User: The target is a CENP-V/GFA domain-containing protein from Tremellales.

Target sequence: MSDTITGSCNCGSITVTIPKPEGVVLCHCINCRKSSGSLTSGNFSTPTKDVQVKGEPSQYKNPGTSGNEVTRKFCGNCGSPILTVIADPSVVFVKAGLFDPHTVPAPSAHLFARNMEDWEIIHEGASRLEEQ

Starting nanobody sequence: EVQLVESGGGLVQPGRSLTLSCAASGFNVGDSLMGWYRQAPGKQRELVAAILGETTIYADSVKGRFTISRDNAKNSIYLQMNSLRPEDTALYYCAAYDFREEEQYWGQGTQVTVSS

The predicted pose of the binder on its target:
Amino acid sequence: MSDTITGSCNCGSITVTIPKPEGVVLCHCINCRKSSGSLTSGNFSTPTKDVQVKGEPSQYKNPGTSGNEVTRKFCGNCGSPILTVIADPSVVFVKAGLFDPHTVPAPSAHLFARNMEDWEIIHEGASRLEEQ
Amino acid sequence: EVQLVESGGGLVQPGRSLTLSCAASGFNVGDSLMGWYRQAPGKQRELVAAILGETTIYADSVKGRFTISRDNAKNSIYLQMNSLRPEDTALYYCAAYDFREEEQYWGQGTQVTVSS
């Protein structure tokens, strides 16, 4: 097993290499749904120092209400979301969809699960955090 | 409003243990990236441990000695610090990133001092 995994955007112009993650977080909040263009956003929370990006993503910066800027990086050629940079410089959220099937570990959490459609099913054994 | 309140810091001898607590209000810790950071005098603030869902991250310098945990019912996180060393001396901050609001929050910190 390698110590890292590498994913790419749809056109291949951007690649991302990270340490092999132990779990994926599926976020159902409205921002994640819209920014991913999907009903859920799969994320690897990764120390910033451990993320290697090749290529030049385009970016969208949202200054937030308190001035804590969030930057969403995406491929400007094919549109694939790449990662989210938050005000805390220590951690980034790398988009799990960039990585090959069967290399993404099982979800460690579903955030904001109350936003899931009635027909969506959480796999058996997963934690539900929205009950709080 | 949003608050993060750390507690549990103090003066301890090398080799001893300490538990830090962070009580959150105004958001759910279970839906957030929660973390402990520390800043020693003259140094930059560094990540100590973070938790999101069941996934944890630890700085290499604390791995095996420190454990982060979360209690959703109390809306709190904890840092169990074992085998403390003088180089663990720092101001320890609780931090949170809330995905829904896209906001980063910081506590005021609790001092941990490890010395003879």

Model: All structures and binding outcomes here are predicted rather than measured.

User: What does T55I in the binder's CDR2 do?

Model: It is predicted to strengthen binding. Threonine hydrogen-bonds to target S108, whereas isoleucine rests against both S108 and G23, so nonpolar contact seems worth more here than the polar bond. Binder F99 also gains a backbone hydrogen bond to target N31. This mutant becomes the reference, on which further edits are built and against which they are judged.

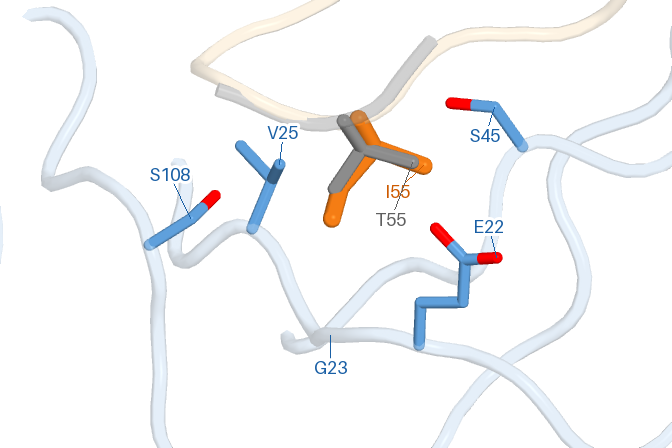
T55I beside target G23 and S108, with the old side chain gray, the new one orange and target residues blue. Here and below, any dashes link polar atoms that lie close in one sampled model; the text counts only contacts that most of the models share.

User: What about E103R in CDR3?

Model: Predicted binding is essentially unchanged, so the reference stays. Glutamate hydrogen-bonds to target T65, S66 and N68, while arginine only grazes N68. Those bonds may add little, perhaps because water competes for the loop's polar groups.

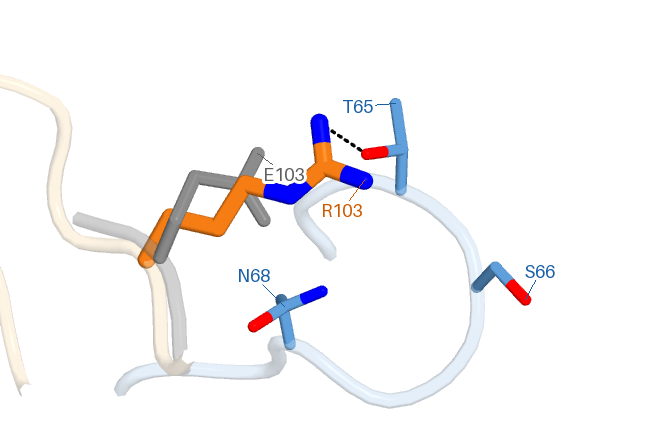
E103R with target T65, S66 and N68.

User: And L52R in CDR2?

Model: This mutant underperforms in silico and is dropped. Leucine lies against V25, F93 and L111 on the target's strands. Arginine keeps the latter two but loses V25, and binder Y97 loses target V70 and F93. A long, charged side chain probably suits this hydrophobic patch poorly.

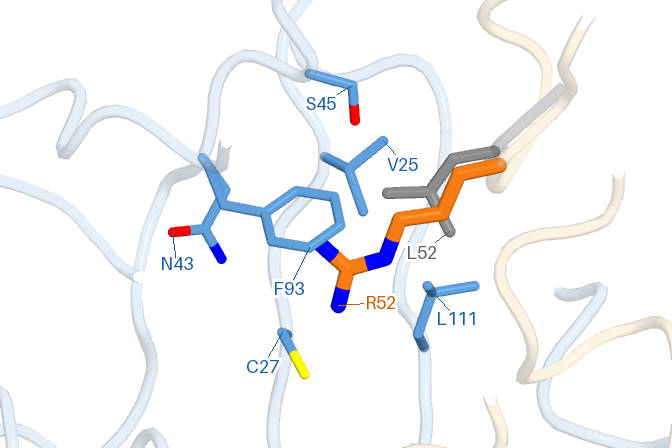
L52R with target V25, F93 and L111.

User: How do D31A in CDR1 and E102A in CDR3 fare together?

Model: The predicted effect is neutral, and neither is kept. Position 31 trades its contact with target F112, including a hydrogen bond to the backbone, for Q132. Position 102 gives up a salt bridge to target R72 and a hydrogen bond to N62. Neither acid appears essential, though new contacts, such as binder F99 with target F112, may compensate.

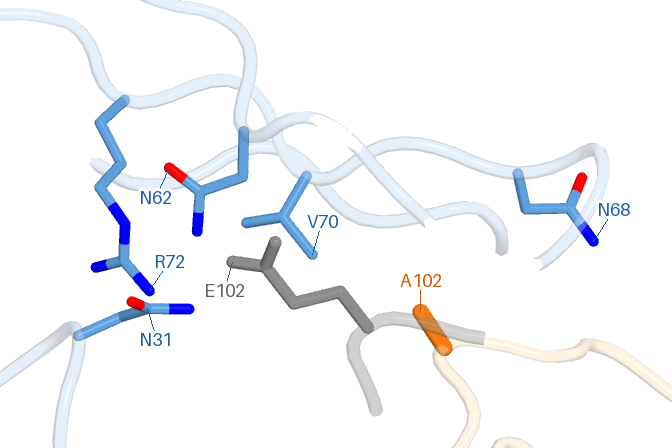
E102A with target N31, N62, V70 and R72.

User: What happens with D31L alone?

Model: It performs about like the reference in silico and is left out. Leucine loses the hydrogen bond to target F112 but touches L111, F112, L129 and E131. Meanwhile binder L52 loses target F93 and L111, so the gains and losses may cancel.

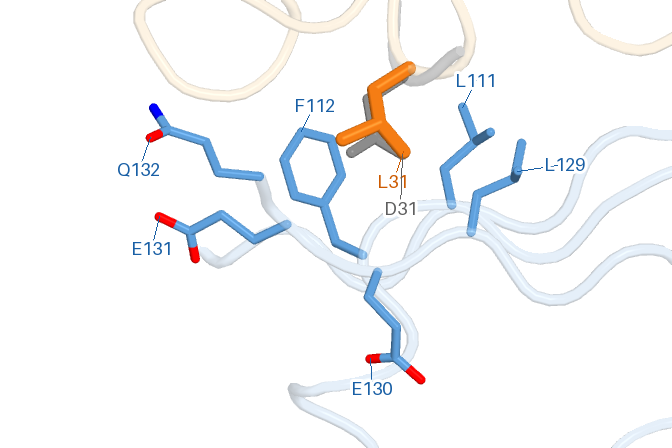
D31L with target L111, F112, L129 and E131.

User: What about L52D with I57T, both in CDR2?

Model: The pair is predicted to weaken binding and is discarded. Aspartate hydrogen-bonds to target S45 but loses F93 and L111. Threonine retains only target P47, where isoleucine also reaches S45, T46 and V91. Reduced hydrophobic coverage is a plausible cause, though either edit could be responsible.

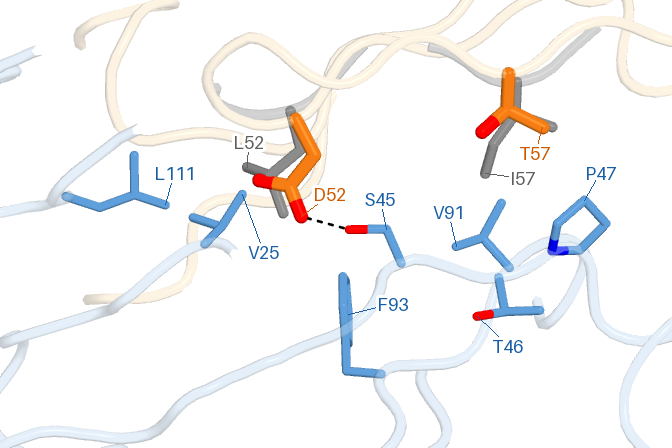
L52D and I57T with target V25, S45, P47 and F93.

User: Suppose CDR3 takes Y97I, R100W and E103K.

Model: The predicted effect is strongly negative, so the reference stands. There, Y97 sits against target V70, I86 and F93, R100 contacts target N31 and F112, and E103 bonds to the target's S66 loop. The mutant cannot be placed reliably, so there are no new contacts to show which edit does the damage.

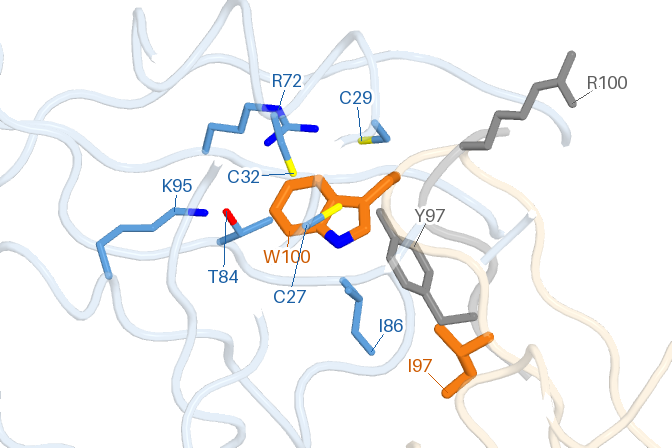
R100W and Y97I with target C27, R72 and I86.

User: How about G53A and I57L in CDR2?

Model: Together they outperform the reference in silico, and both are carried forward. Glycine only skims the target, while alanine's methyl group meets target S108. Leucine covers the same target residues as isoleucine: S45, T46, P47 and V91. Binder D31 also shifts from target F112 to Q132. A snugger CDR2 fit may explain the gain, but neither edit is isolated.

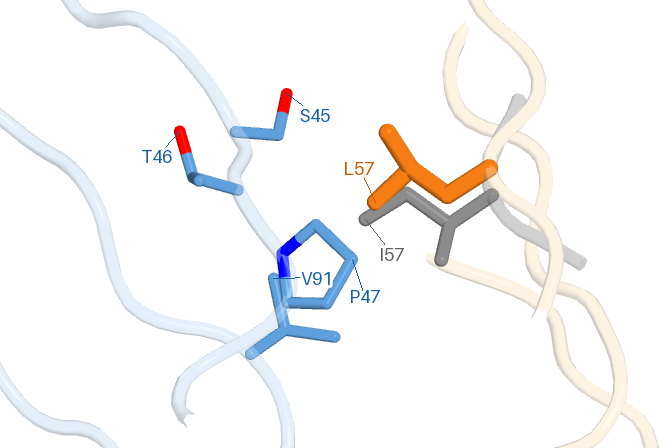
I57L with target S45, T46, P47 and V91.

User: What does D98G do in CDR3?

Model: It is predicted to weaken binding sharply and is rejected. Aspartate hydrogen-bonds to target Q132, and with glycine no dependable binding arrangement emerges. Besides removing that bond, glycine may loosen the loop between binder Y97 and F99.

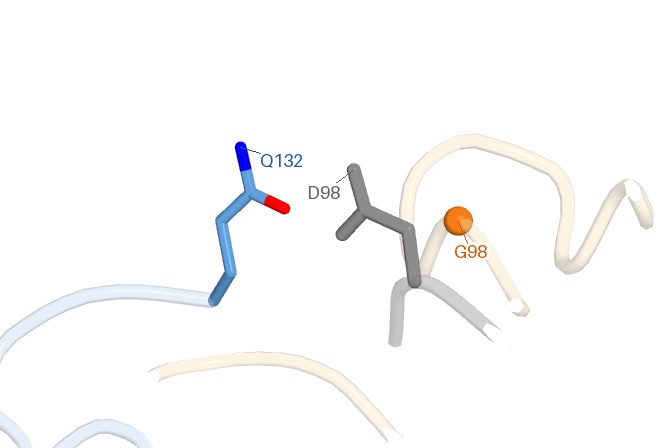
D98G with target Q132.

User: And A53Q in CDR2?

Model: This mutant underperforms badly in silico, so alanine stays. Glutamine exchanges target S108 for A109 and L111, while binder Q104 loses a hydrogen bond to target D88. The larger side chain may nudge the binder out of position, although the contacts hardly explain so large a drop.

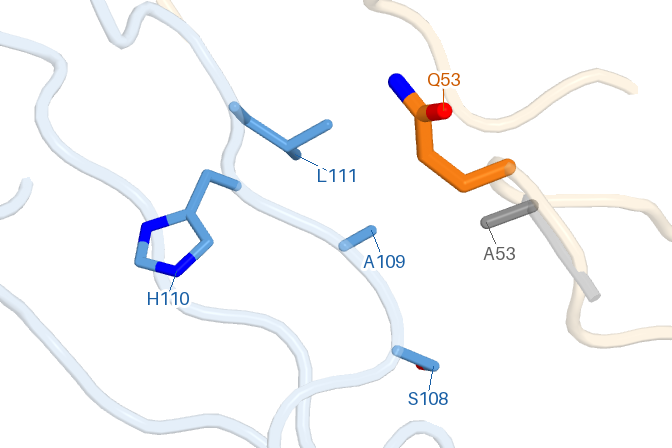
A53Q with target S108, A109 and L111.

User: What about L33K in CDR1?

Model: The predicted effect is large and negative, and leucine is retained. Its contact with target V91 gives way to a salt bridge from lysine to target D88. Binder A53 and L57 also lose target S108 and T46, respectively. The new charge pair apparently cannot repay the disturbed packing.

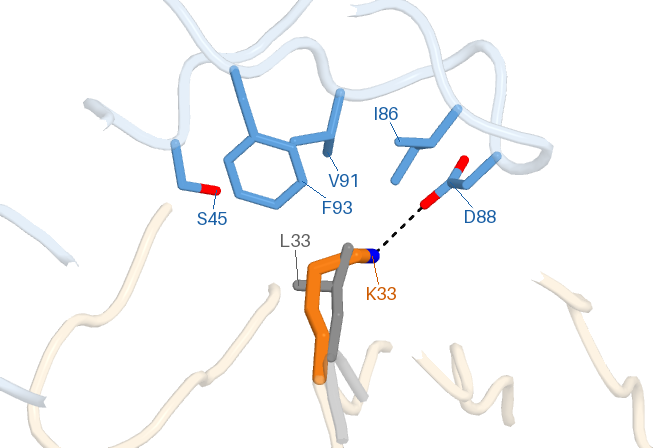
L33K with target D88, V91 and F93.

User: How does D31Y in CDR1 combine with L52H in CDR2?

Model: Predicted binding stays about level, and neither edit is adopted. Tyrosine keeps target Q132 and adds L129. Histidine loses leucine's contact with target V25 and only brushes S45, F93 and L111. Histidine may be tolerated at 52 because it is mostly uncharged, or tyrosine may offset a loss.

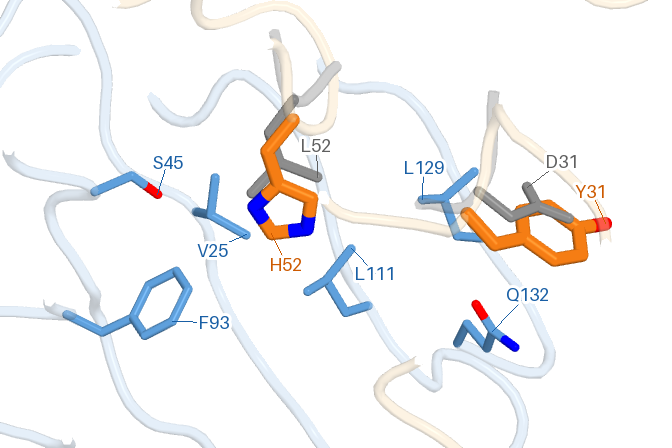
D31Y and L52H with target V25, F93, L129 and Q132.

User: What of I55Y in CDR2 with F99Y and E101Q in CDR3?

Model: Binding is predicted to weaken greatly, so the reference holds. In it, I55 touches target G23, V24 and S108, F99 nestles against target F93, L111 and F112, and E101 makes little contact. The mutant's placement is too uncertain to read. Either tyrosine might crowd its site, but the edits cannot be separated.

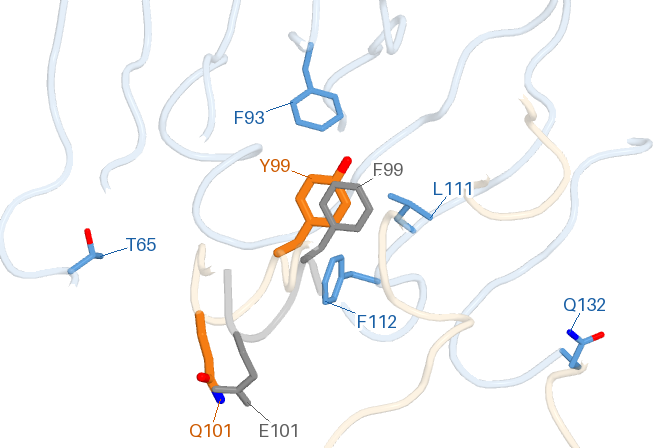
F99Y and E101Q with target T65, F93, L111 and F112.

User: What if I55T restores the original CDR2 residue?

Model: The reversal underperforms in silico, and isoleucine remains. Threonine regains its hydrogen bond to target S108 but loses G23 and V24. This agrees with T55I and again suggests that nonpolar coverage matters more here.

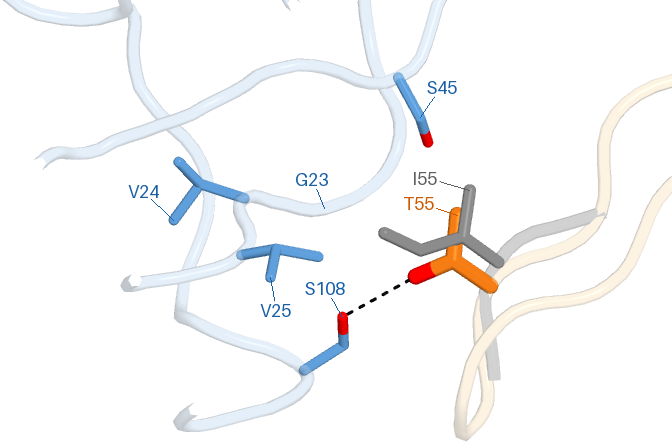
I55T with target G23, V24 and S108.

User: What about N28R in CDR1, T56R in CDR2 and E102T in CDR3?

Model: This mutant is predicted to strengthen binding greatly and becomes the reference. Glutamate at 102 touches only target V70 in the preceding reference. Threonine keeps that contact, hydrogen-bonds to the backbone of target T65, and uses its own backbone to bond with S66 and N68. Binder D31 also gains a hydrogen bond to the backbone of target E130. Positions 28 and 56 make little or no lasting contact before or after. The shorter threonine may let CDR3 settle against the target loop, but the arginines could contribute indirectly.

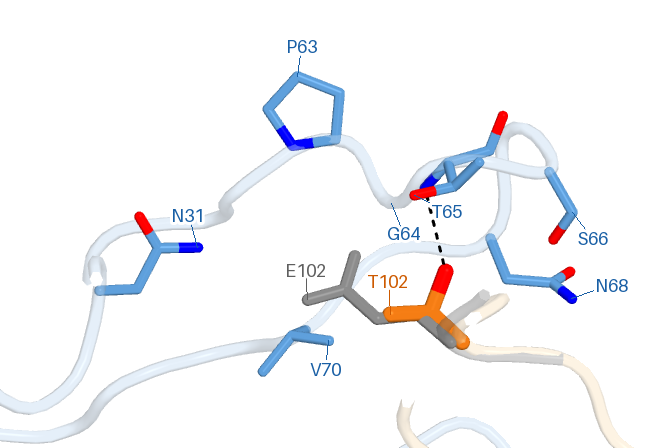
E102T with target T65, S66, N68 and V70.

User: And R100L with E103R in CDR3?

Model: The predicted effect is negative, so neither is kept. Position 100 moves from target E130 to F112, and binder D31 loses its hold on E130 too. Position 103 forfeits hydrogen bonds to target S66 and N68. The neutral result for E103R alone casts suspicion on R100L, but that result comes from a different reference.

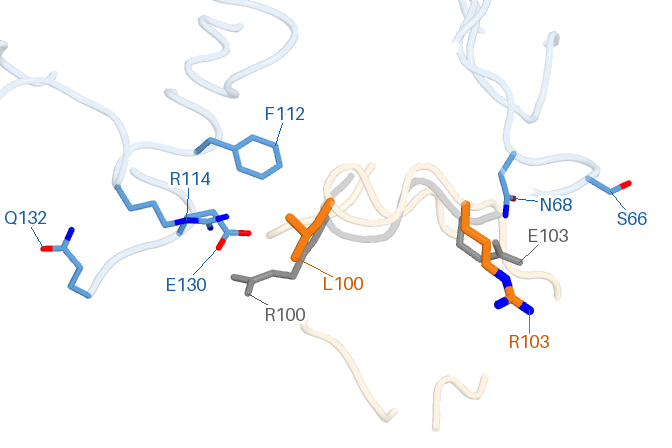
R100L and E103R with target S66, N68, F112 and E130.

User: Which design is best overall?

Model: It is the one carrying N28R, G53A, T55I, T56R, I57L and E102T. It far outperforms the starting nanobody in silico, and its interface is predicted with confidence.

Its sequence: EVQLVESGGGLVQPGRSLTLSCAASGFRVGDSLMGWYRQAPGKQRELVAAILAEIRLYADSVKGRFTISRDNAKNSIYLQMNSLRPEDTALYYCAAYDFRETEQYWGQGTQVTVSS

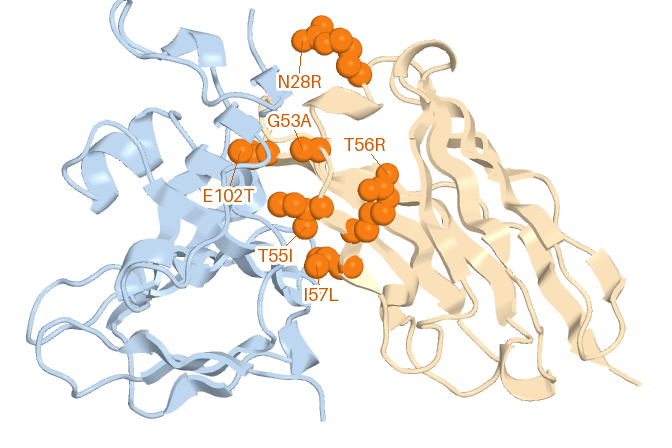
The whole final complex, with the target pale blue, the binder pale orange and side chains that differ from the start as orange spheres.

User: What does this target want from a binder?

Model: The predictions favor hydrophobic coverage of its strands and neighboring loops. Binder L33 meets target V91, L52 meets target V25, I55 meets target G23 and S108, and L57 spans target S45 to P47 and V91. Position 53 does best small. In CDR3, the aromatic Y97 lies against target I86 and A87, and F99 against target F93, L111 and F112, though neither is changed alone. Aspartate between them is strongly preferred to glycine.

Around that core, the favored design makes hydrogen bonds: framework Y37 to target D88, D31 to the backbone of target E130, and positions 101 to 103 to the target's T65 to N68 stretch. Threonine at 102 is favored in company with arginines at 28 and 56. The side chains at 31 and 103 look replaceable, at least in earlier references.

The predictions argue against charge at 33 or 52, glutamine's bulk at 53, threonine at 55 and glycine at 98. At the hydrophobic positions, they favor keeping nonpolar contact over trading it for a hydrogen bond or salt bridge.